# Reading a nanobody interface on Collinsella HPr

The surface this nanobody covers is a mostly helical patch on an HPr family phosphocarrier protein from Collinsella. Alanines, a leucine and methionines make much of it nonpolar, while a serine, a histidine and acidic loop residues lie around the edges. All structures and binding outcomes described here are computed, and none has been measured.

Target sequence: MIEFSHVISDAEGLHARPVALVASAVHPWESSVTVTCRGASTSARDLMGLMGLCARRGDELAVRVEGPDEEACAAALREVFTF

Starting nanobody: EVQLVESGGGLVQPGGSLRLSCAASGRTVSTRDVAWFRQAPGQEREFVAGIEPERDPTLYADSVRGRFTNSRDNSKNTLYLQMNSLRAEDTAVYYCAAVERYYDPETNSYEYEFYWGQGTLVTVSS

Folding the sequences together gives this model.
Amino acid sequence: MIEFSHVISDAEGLHARPVALVASAVHPWESSVTVTCRGASTSARDLMGLMGLCARRGDELAVRVEGPDEEACAAALREVFTF
Amino acid sequence: EVQLVESGGGLVQPGGSLRLSCAASGRTVSTRDVAWFRQAPGQEREFVAGIEPERDPTLYADSVRGRFTNSRDNSKNTLYLQMNSLRAEDTAVYYCAAVERYYDPETNSYEYEFYWGQGTLVTVSS
């Protein structure tokens, strides 16, 4: 199990573009990826769930990666969480 | 190609109600993820509500949960947003959006593309 966090700096927060980037990045992996913001959690594979977190600039996203390919998956995801 | 046209915006008093419509081309509302977004003056566009093709409307931004109802009429290829108990902070241009998903065999991944309408203005003011 690998966890990392990201504080959003993008003025638009977790809007449609970073949501699409995150959902695309998790697609090829087998690991479970859970994103949590302010106590609400969703799968990173759930594009509508990510948008429904309504995360804004300054919010902290906790990312939990768990599975047989979790190390490679988490490394790939860290590169996408730059918003 | 996806074309979306919002309508139903206007001036309404706080506590009032408004129903927005999004007319879509083809079979967009029955076959794609569709959602409402809004953009207040000086603010960024934010998610309001979303609907998936096979599921009932279940996803709302916290700020509108319990006040707004997102629904669809597949026979008219139209998405609706019923807005009740309106507040001044709901003042914004409301956009309808559709999401296309494309498989890219070069990267073995999916790409997502958002299509936007032109927007309809909602003003909540006494």

Residues are numbered sequentially along each chain, without an antibody numbering scheme.

At the start, the nanobody's CDR3 loop lays Y110, Y112 and F114 along the target stretch from A16 to H27. Its D33 and A35 in CDR1, together with E52 and L59 in CDR2, surround target M48, and framework residues F37 and F47 cover target M51. Each variant makes one swap in the nanobody and is compared with the current lead, the best design up to that point.

## The CDR3 aromatics and the bases of CDR1 and CDR2

Q: What happens with Y110->V, in CDR3?

A: The variant comes out far ahead in the prediction and becomes the current lead. Like the tyrosine, valine rests against target H27 and hydrogen-bonds through its backbone to target S24. The new contacts come from its neighbours: binder Y103 now meets H27, and binder N108 hydrogen-bonds to it. The smaller side chain may let the loop settle more closely around the histidine.

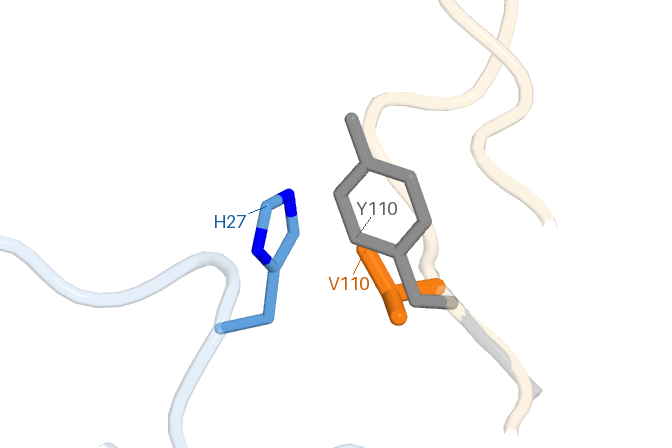
Y110->V beside target H27, with the old side chain in gray, the new one in orange and target residues in blue. Dashes in these pictures mark polar contacts in a single prediction; some don't hold up in repeat predictions, and the text doesn't count them.

Q: How does F114->I, further along CDR3, fare?

A: It ranks far worse. The phenylalanine lies against target A16 and M51, whereas the isoleucine variant cannot be placed reliably on the target. Both side chains are hydrophobic, which suggests that the ring's flat shape or reach matters here.

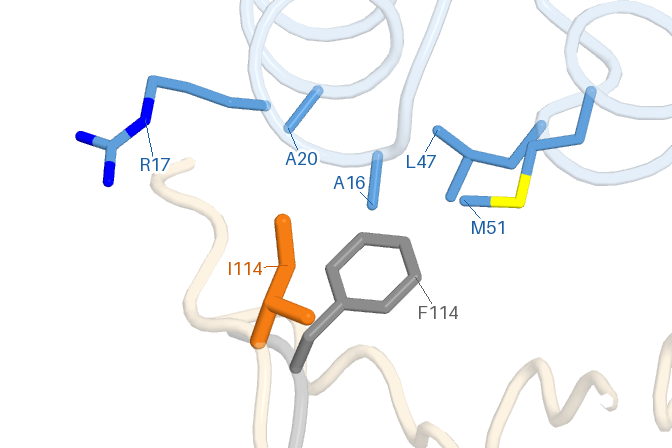
F114->I with target A16, R17, A20, L47 and M51.

Q: Does I51->V, in CDR2, make a difference?

A: The ranking is about level, and the lead keeps I51. Either side chain only grazes target M48, so removing a methylene group changes little at the interface.

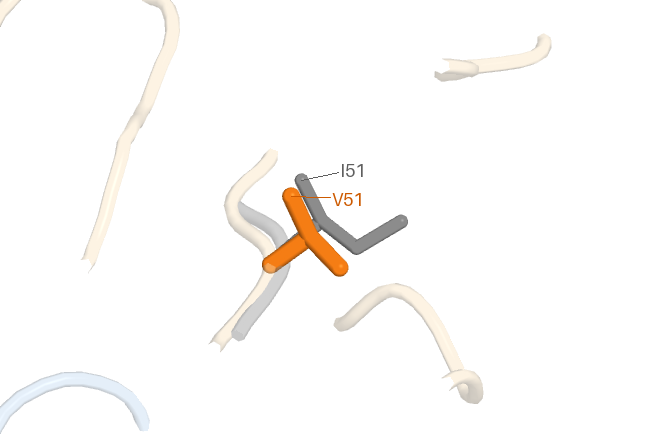
I51->V, with no target residue near enough to be drawn.

Q: What about F114->H?

A: This variant falls far behind in the prediction, and its binding position is uncertain. Histidine is flat and aromatic, but also smaller and more polar than phenylalanine. It is plausibly a poor partner for the nonpolar side chains of target A16 and M51.

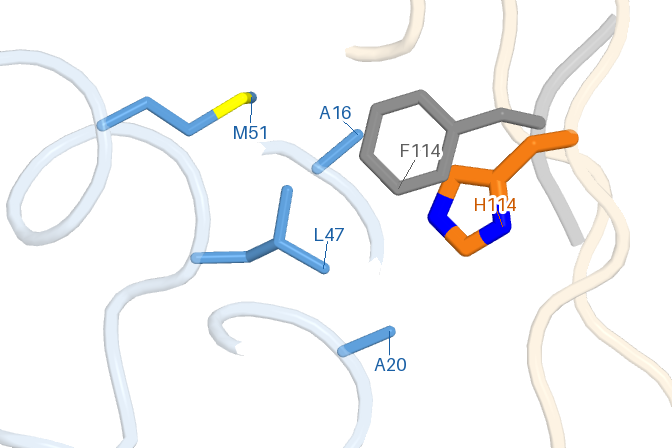
F114->H laid onto the earlier design's pose, with target A16, A20, L47 and M51.

Q: What does V34->T do in CDR1?

A: It ranks about the same and is not carried forward. Valine and threonine have similar shapes, and each has only a glancing contact with target M48. The added hydroxyl seems to matter little this far out.

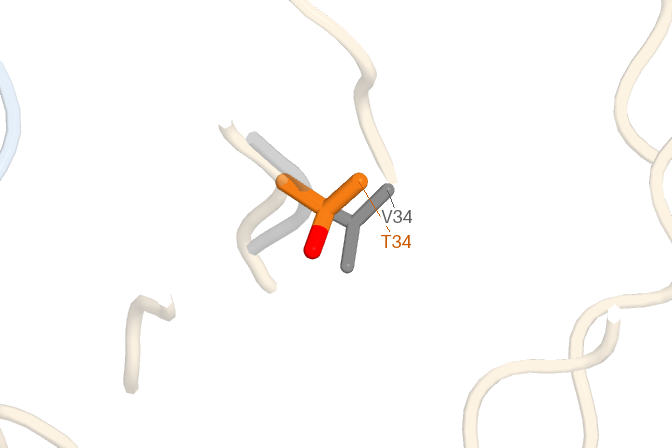
V34->T, with no target residue close enough to appear.

Q: And the same exchange in CDR3, V110->T?

A: Here the variant ranks far worse. Threonine keeps the backbone bond to target S24 and the contact with target H27, but binder Y103 and N108 both lose H27, as in the tyrosine design. Taken together, the results suggest that this position suits a side chain that is both compact and nonpolar.

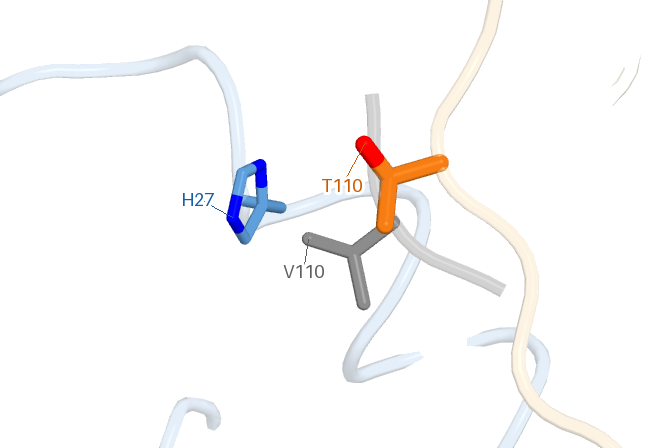
V110->T next to target H27.

Q: Where does Y112->Q, in CDR3, leave the design?

A: Far behind in the prediction, with no dependable model of the complex. The tyrosine ring covers target A20, A23 and L47. Alanines leave a shallow surface that a broad ring can lie across, and a flexible, polar glutamine is probably a poor replacement.

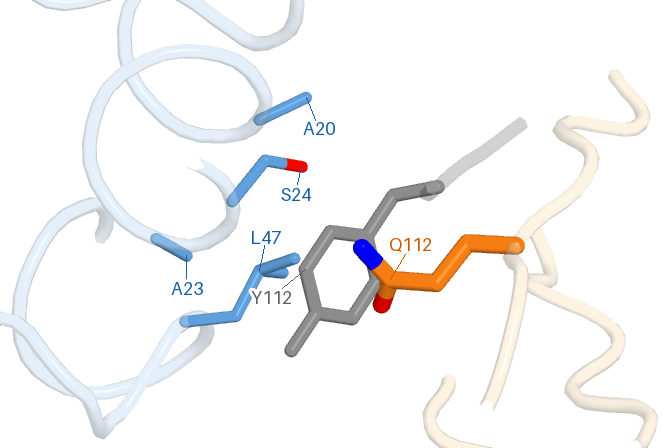
Y112->Q superimposed on the earlier design's pose, with target A20, A23, S24 and L47.

## CDR2 facing target D46 and M48

Q: What follows from the charge reversal E52->R?

A: The variant ranks better and takes over as the current lead, with V110 retained. The glutamate touches target M48 but puts a negative charge near target D46. Arginine keeps the M48 contact, reaches D46 and forms a salt bridge with it. Turning repulsion into attraction is the likely benefit, and the variant comes out ahead even though binder F114 loses contact with target M51.

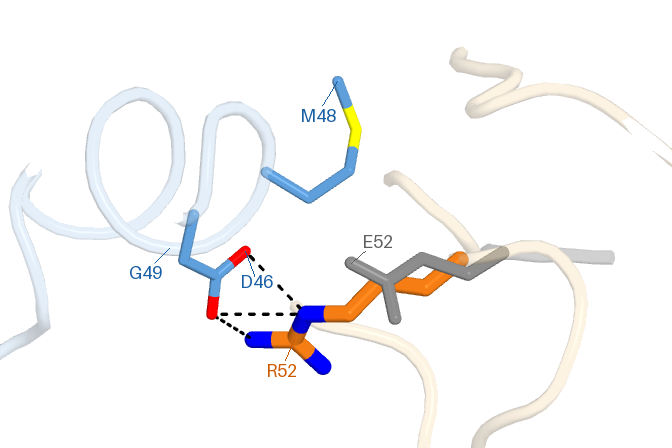
E52->R with target D46, M48 and G49.

Q: How does R52->I compare?

A: It comes out behind in the prediction. Isoleucine still sits against target M48, but both the contact and the salt bridge with target D46 disappear. This suggests that arginine contributes an attraction of its own, beyond removing the glutamate's negative charge.

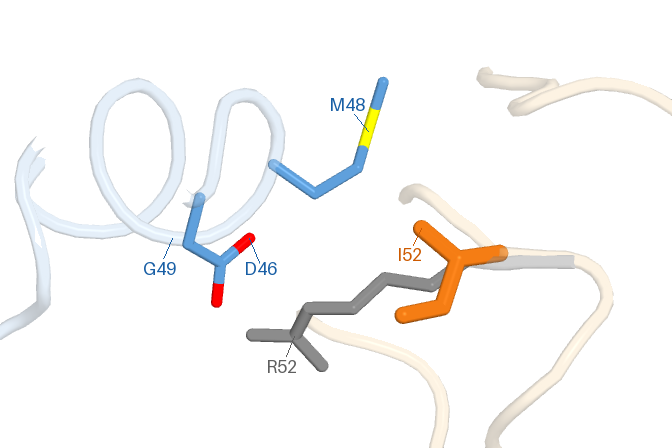
R52->I with target D46, M48 and G49.

## CDR3 along the target's A16 to H27 stretch

Q: What is the effect of P105->R, in the middle of CDR3?

A: The prediction is essentially unchanged, so P105 stays. Neither side chain makes a lasting contact with the target, though the surrounding loop rearranges. Binder E111 and the Y112 backbone gain hydrogen bonds to target S24, and Y112 reaches target H27. Meanwhile binder V110 loses its S24 bond and Y103 leaves H27. These gains and losses may roughly cancel.

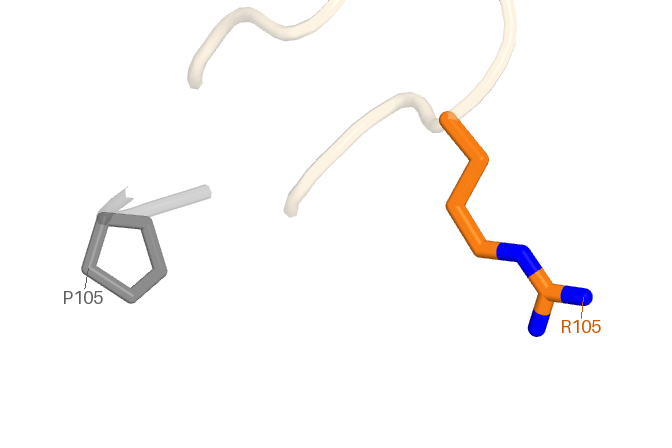
P105->R with the old binder laid onto the new pose and no target residue near enough to be drawn.

Q: What happens with Y112->S?

A: The variant ranks worse. In the current lead the tyrosine spans target A20, A23, S24 and L47, and serine retains only L47. Binder Y103 also loses target H27, V110 loses its bond to target S24, and binder D33 ends up near the like-charged target D46. Binder E44 gains a salt bridge to target R17 and E111 a hydrogen bond to S24, but these apparently cannot make up for the losses.

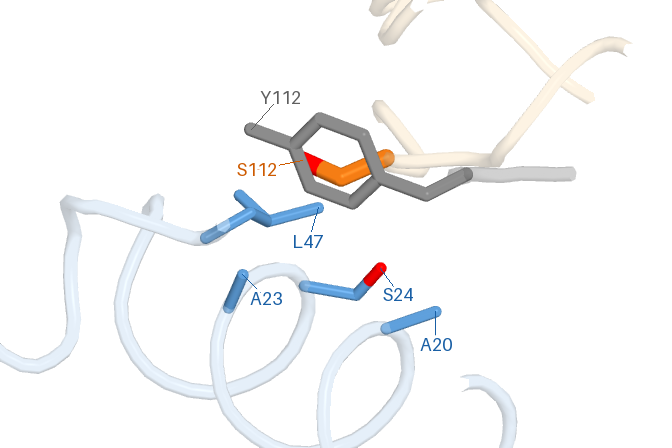
Y112->S with target A20, A23, S24 and L47.

Q: And Y112->W?

A: Tryptophan comes out behind in the prediction. It covers the same target residues as tyrosine, A20, A23, S24 and L47, so its own contacts do not explain the drop. Elsewhere, binder R52 fits less closely against target D46. The larger ring may slightly disturb how the nanobody sits.

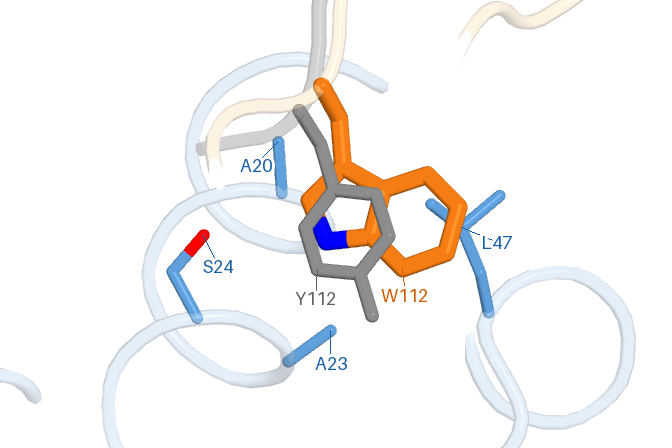
Y112->W with target A20, A23, S24 and L47.

Q: Does R101->Y, earlier in CDR3, move the ranking?

A: It stays about even, and the lead keeps R101. The arginine only brushes target H27, and the tyrosine finds no consistent partner. Binder Y112 gains a backbone bond to target S24, and F114 gains contact with target A20 and M48. Added contacts, then, do not always bring a predicted advantage.

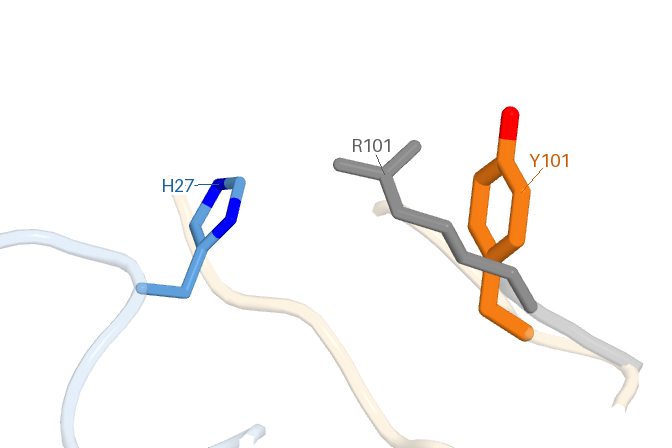
R101->Y near target H27.

Q: How does Y112->D turn out?

A: It ranks far worse, and the nanobody shifts on the target. Of the tyrosine's partners, aspartate keeps only target L47, and it brings a negative charge near the acidic D46 region. Binder D33 also approaches D46, while R52 loosens against it. Binder Y103 loses target H27 and V110 its bond to target S24. New contacts from binder E44 to target E12 and H15 do not rescue the variant. Lost ring coverage and an ill-placed charge probably both contribute.

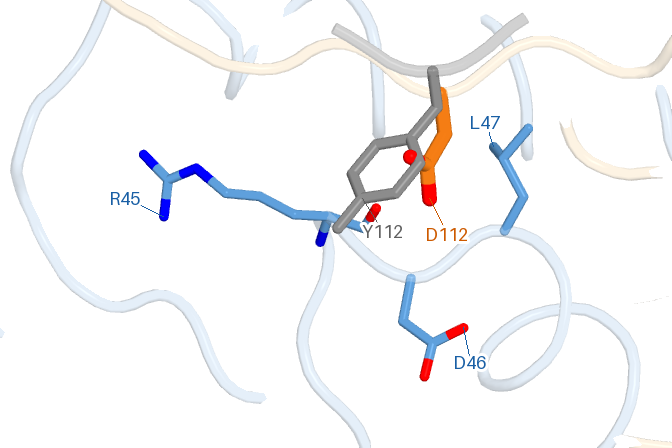
Y112->D with the old binder laid onto the new pose, showing target R45, D46 and L47.

Q: What comes of N108->G, also in CDR3?

A: The variant finishes roughly level with the lead and is not kept. Glycine gives up the asparagine's hydrogen bond to target H27, binder Y103 loses H27 too, and V110 loses its bond to target S24. In exchange, the Y112 backbone bonds to S24 and F114 meets target V19 and A20. The H27 contacts thus appear replaceable, so they may be only part of the reason valine does well at 110.

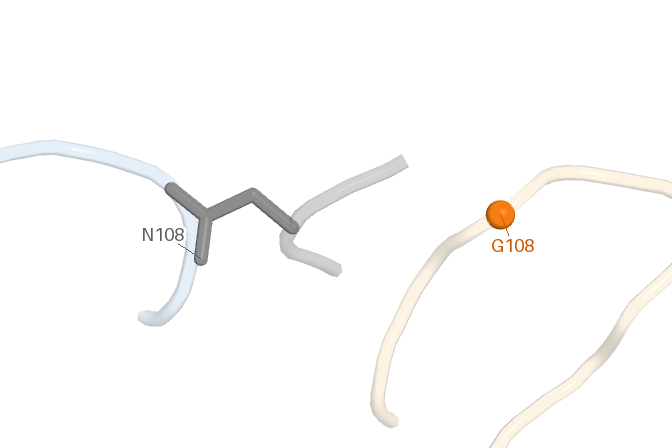
N108->G with the old binder laid onto the new pose and no target residue close enough to show.

Q: What does F114->G do?

A: It ranks worse, and the binding position moves. Phenylalanine rests on target A16 in this lead, while glycine only skims A16, R17 and A20. Binder D33, A35 and F37 pick up target L47, M51 and H15, respectively. Binder E44, R52 and Y103 lose their close fit against target E12, D46 and H27. The ring seems to help set the nanobody's orientation, although the contacts do not explain why glycine costs less than isoleucine or histidine did in an earlier lead.

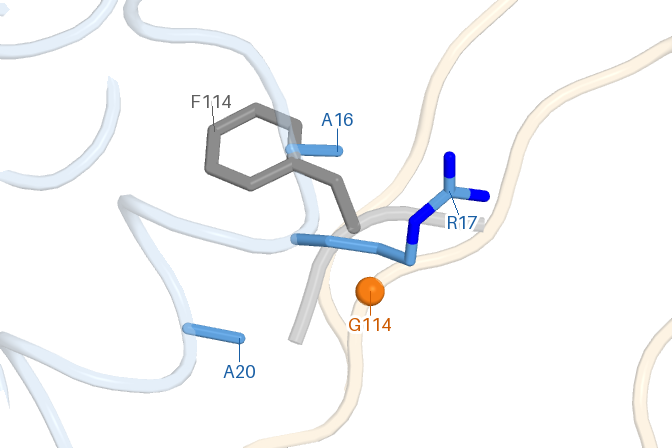
F114->G with the old binder laid onto the new pose, showing target A16, R17 and A20.

## CDR2 around target M48

Q: How does L59->T fare?

A: It comes out ahead in the prediction and becomes the current lead, keeping R52 and V110. Leucine presses against target M48, whereas threonine only lightly meets M48 and G52. The contacts offer no clear reason for the gain. One possibility is that a smaller, more polar side chain sits more comfortably at the edge of the interface.

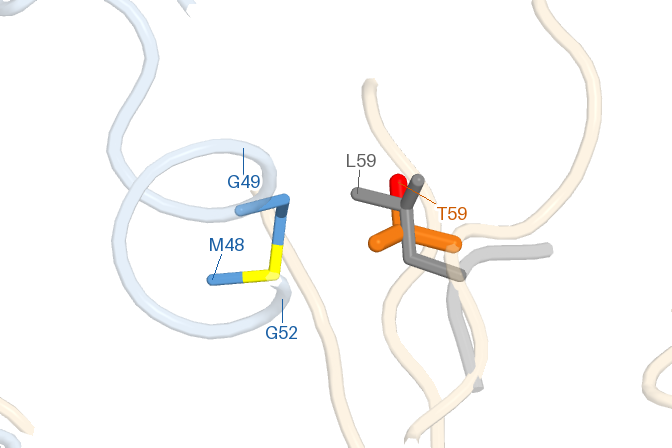
L59->T with target M48, G49 and G52.

Q: What happens with R52->L in this lead?

A: The variant ranks far worse. Leucine keeps target M48 but, like isoleucine, cannot form the salt bridge to target D46. Binder A35 gains contact with M48 and F114 with target M51, while Y112 loses target S24. The extra nonpolar contact does not appear to replace the charge pair.

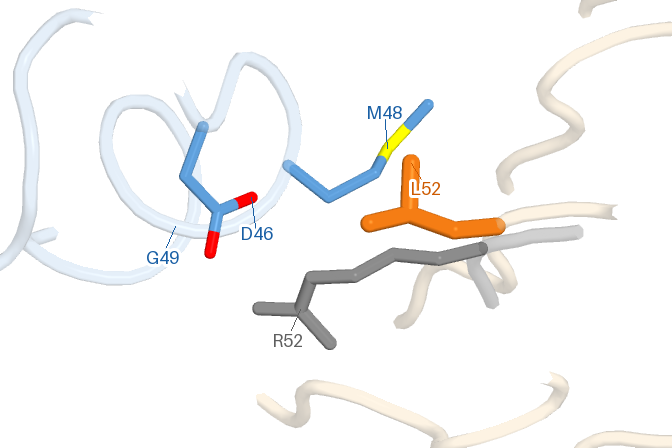
R52->L with target D46, M48 and G49.

Q: And R52->Y?

A: The prediction puts it far behind. Tyrosine lies against target D46 and M48 and hydrogen-bonds to D46 and to the backbone of target L47 and M48. Binder F114 again gains target M51, and Y112 loses target S24. Even this well-connected side chain lacks the salt bridge, which points to positive charge as the useful feature at 52.

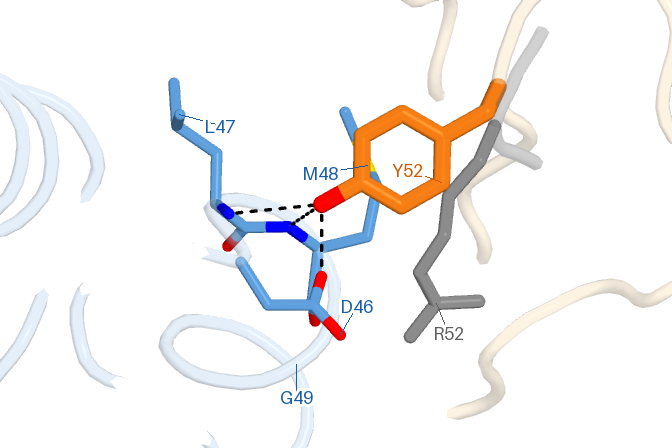
R52->Y with target D46, L47, M48 and G49.

## The resulting nanobody

The best design overall carries E52->R/L59->T/Y110->V. It ranks far better than the starting nanobody, and its interface is predicted with confidence.

Final sequence: EVQLVESGGGLVQPGGSLRLSCAASGRTVSTRDVAWFRQAPGQEREFVAGIRPERDPTTYADSVRGRFTNSRDNSKNTLYLQMNSLRAEDTAVYYCAAVERYYDPETNSVEYEFYWGQGTLVTVSS

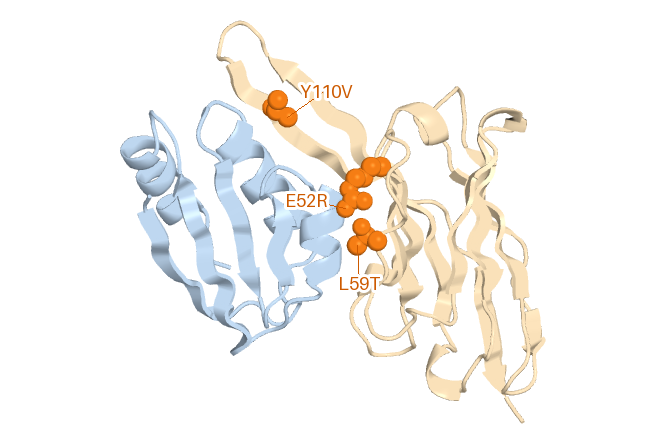
The whole final complex, with the target in pale blue, the binder in pale orange and the side chains that differ from the start as orange spheres.

## What this target wants from a binder

The predictions favor aromatic rings of the right size over the target's nonpolar helical surface. Tyrosine at binder position 112 covers target A20, A23, S24 and L47, and phenylalanine at 114 meets A16 and L47. Binder F37 and F47 cover target M51 throughout the comparison of start and finish, though neither was varied.

Around that core, the predictions favor arginine at binder position 52, where it pairs with target D46 while lying against M48. They also favor compact, nonpolar valine at 110 beside target H27, and threonine over leucine at 59. The swaps tried at binder positions 34, 51, 101, 105 and 108 make little predicted difference.

The choices to avoid, on this computed evidence, are acidic or uncharged side chains at 52, tyrosine or threonine at 110, and small, polar or oversized replacements at 112. At 114, isoleucine, histidine and glycine all fall short. The predictions reward matching shape and charge to each part of this surface more consistently than they reward simply adding contacts.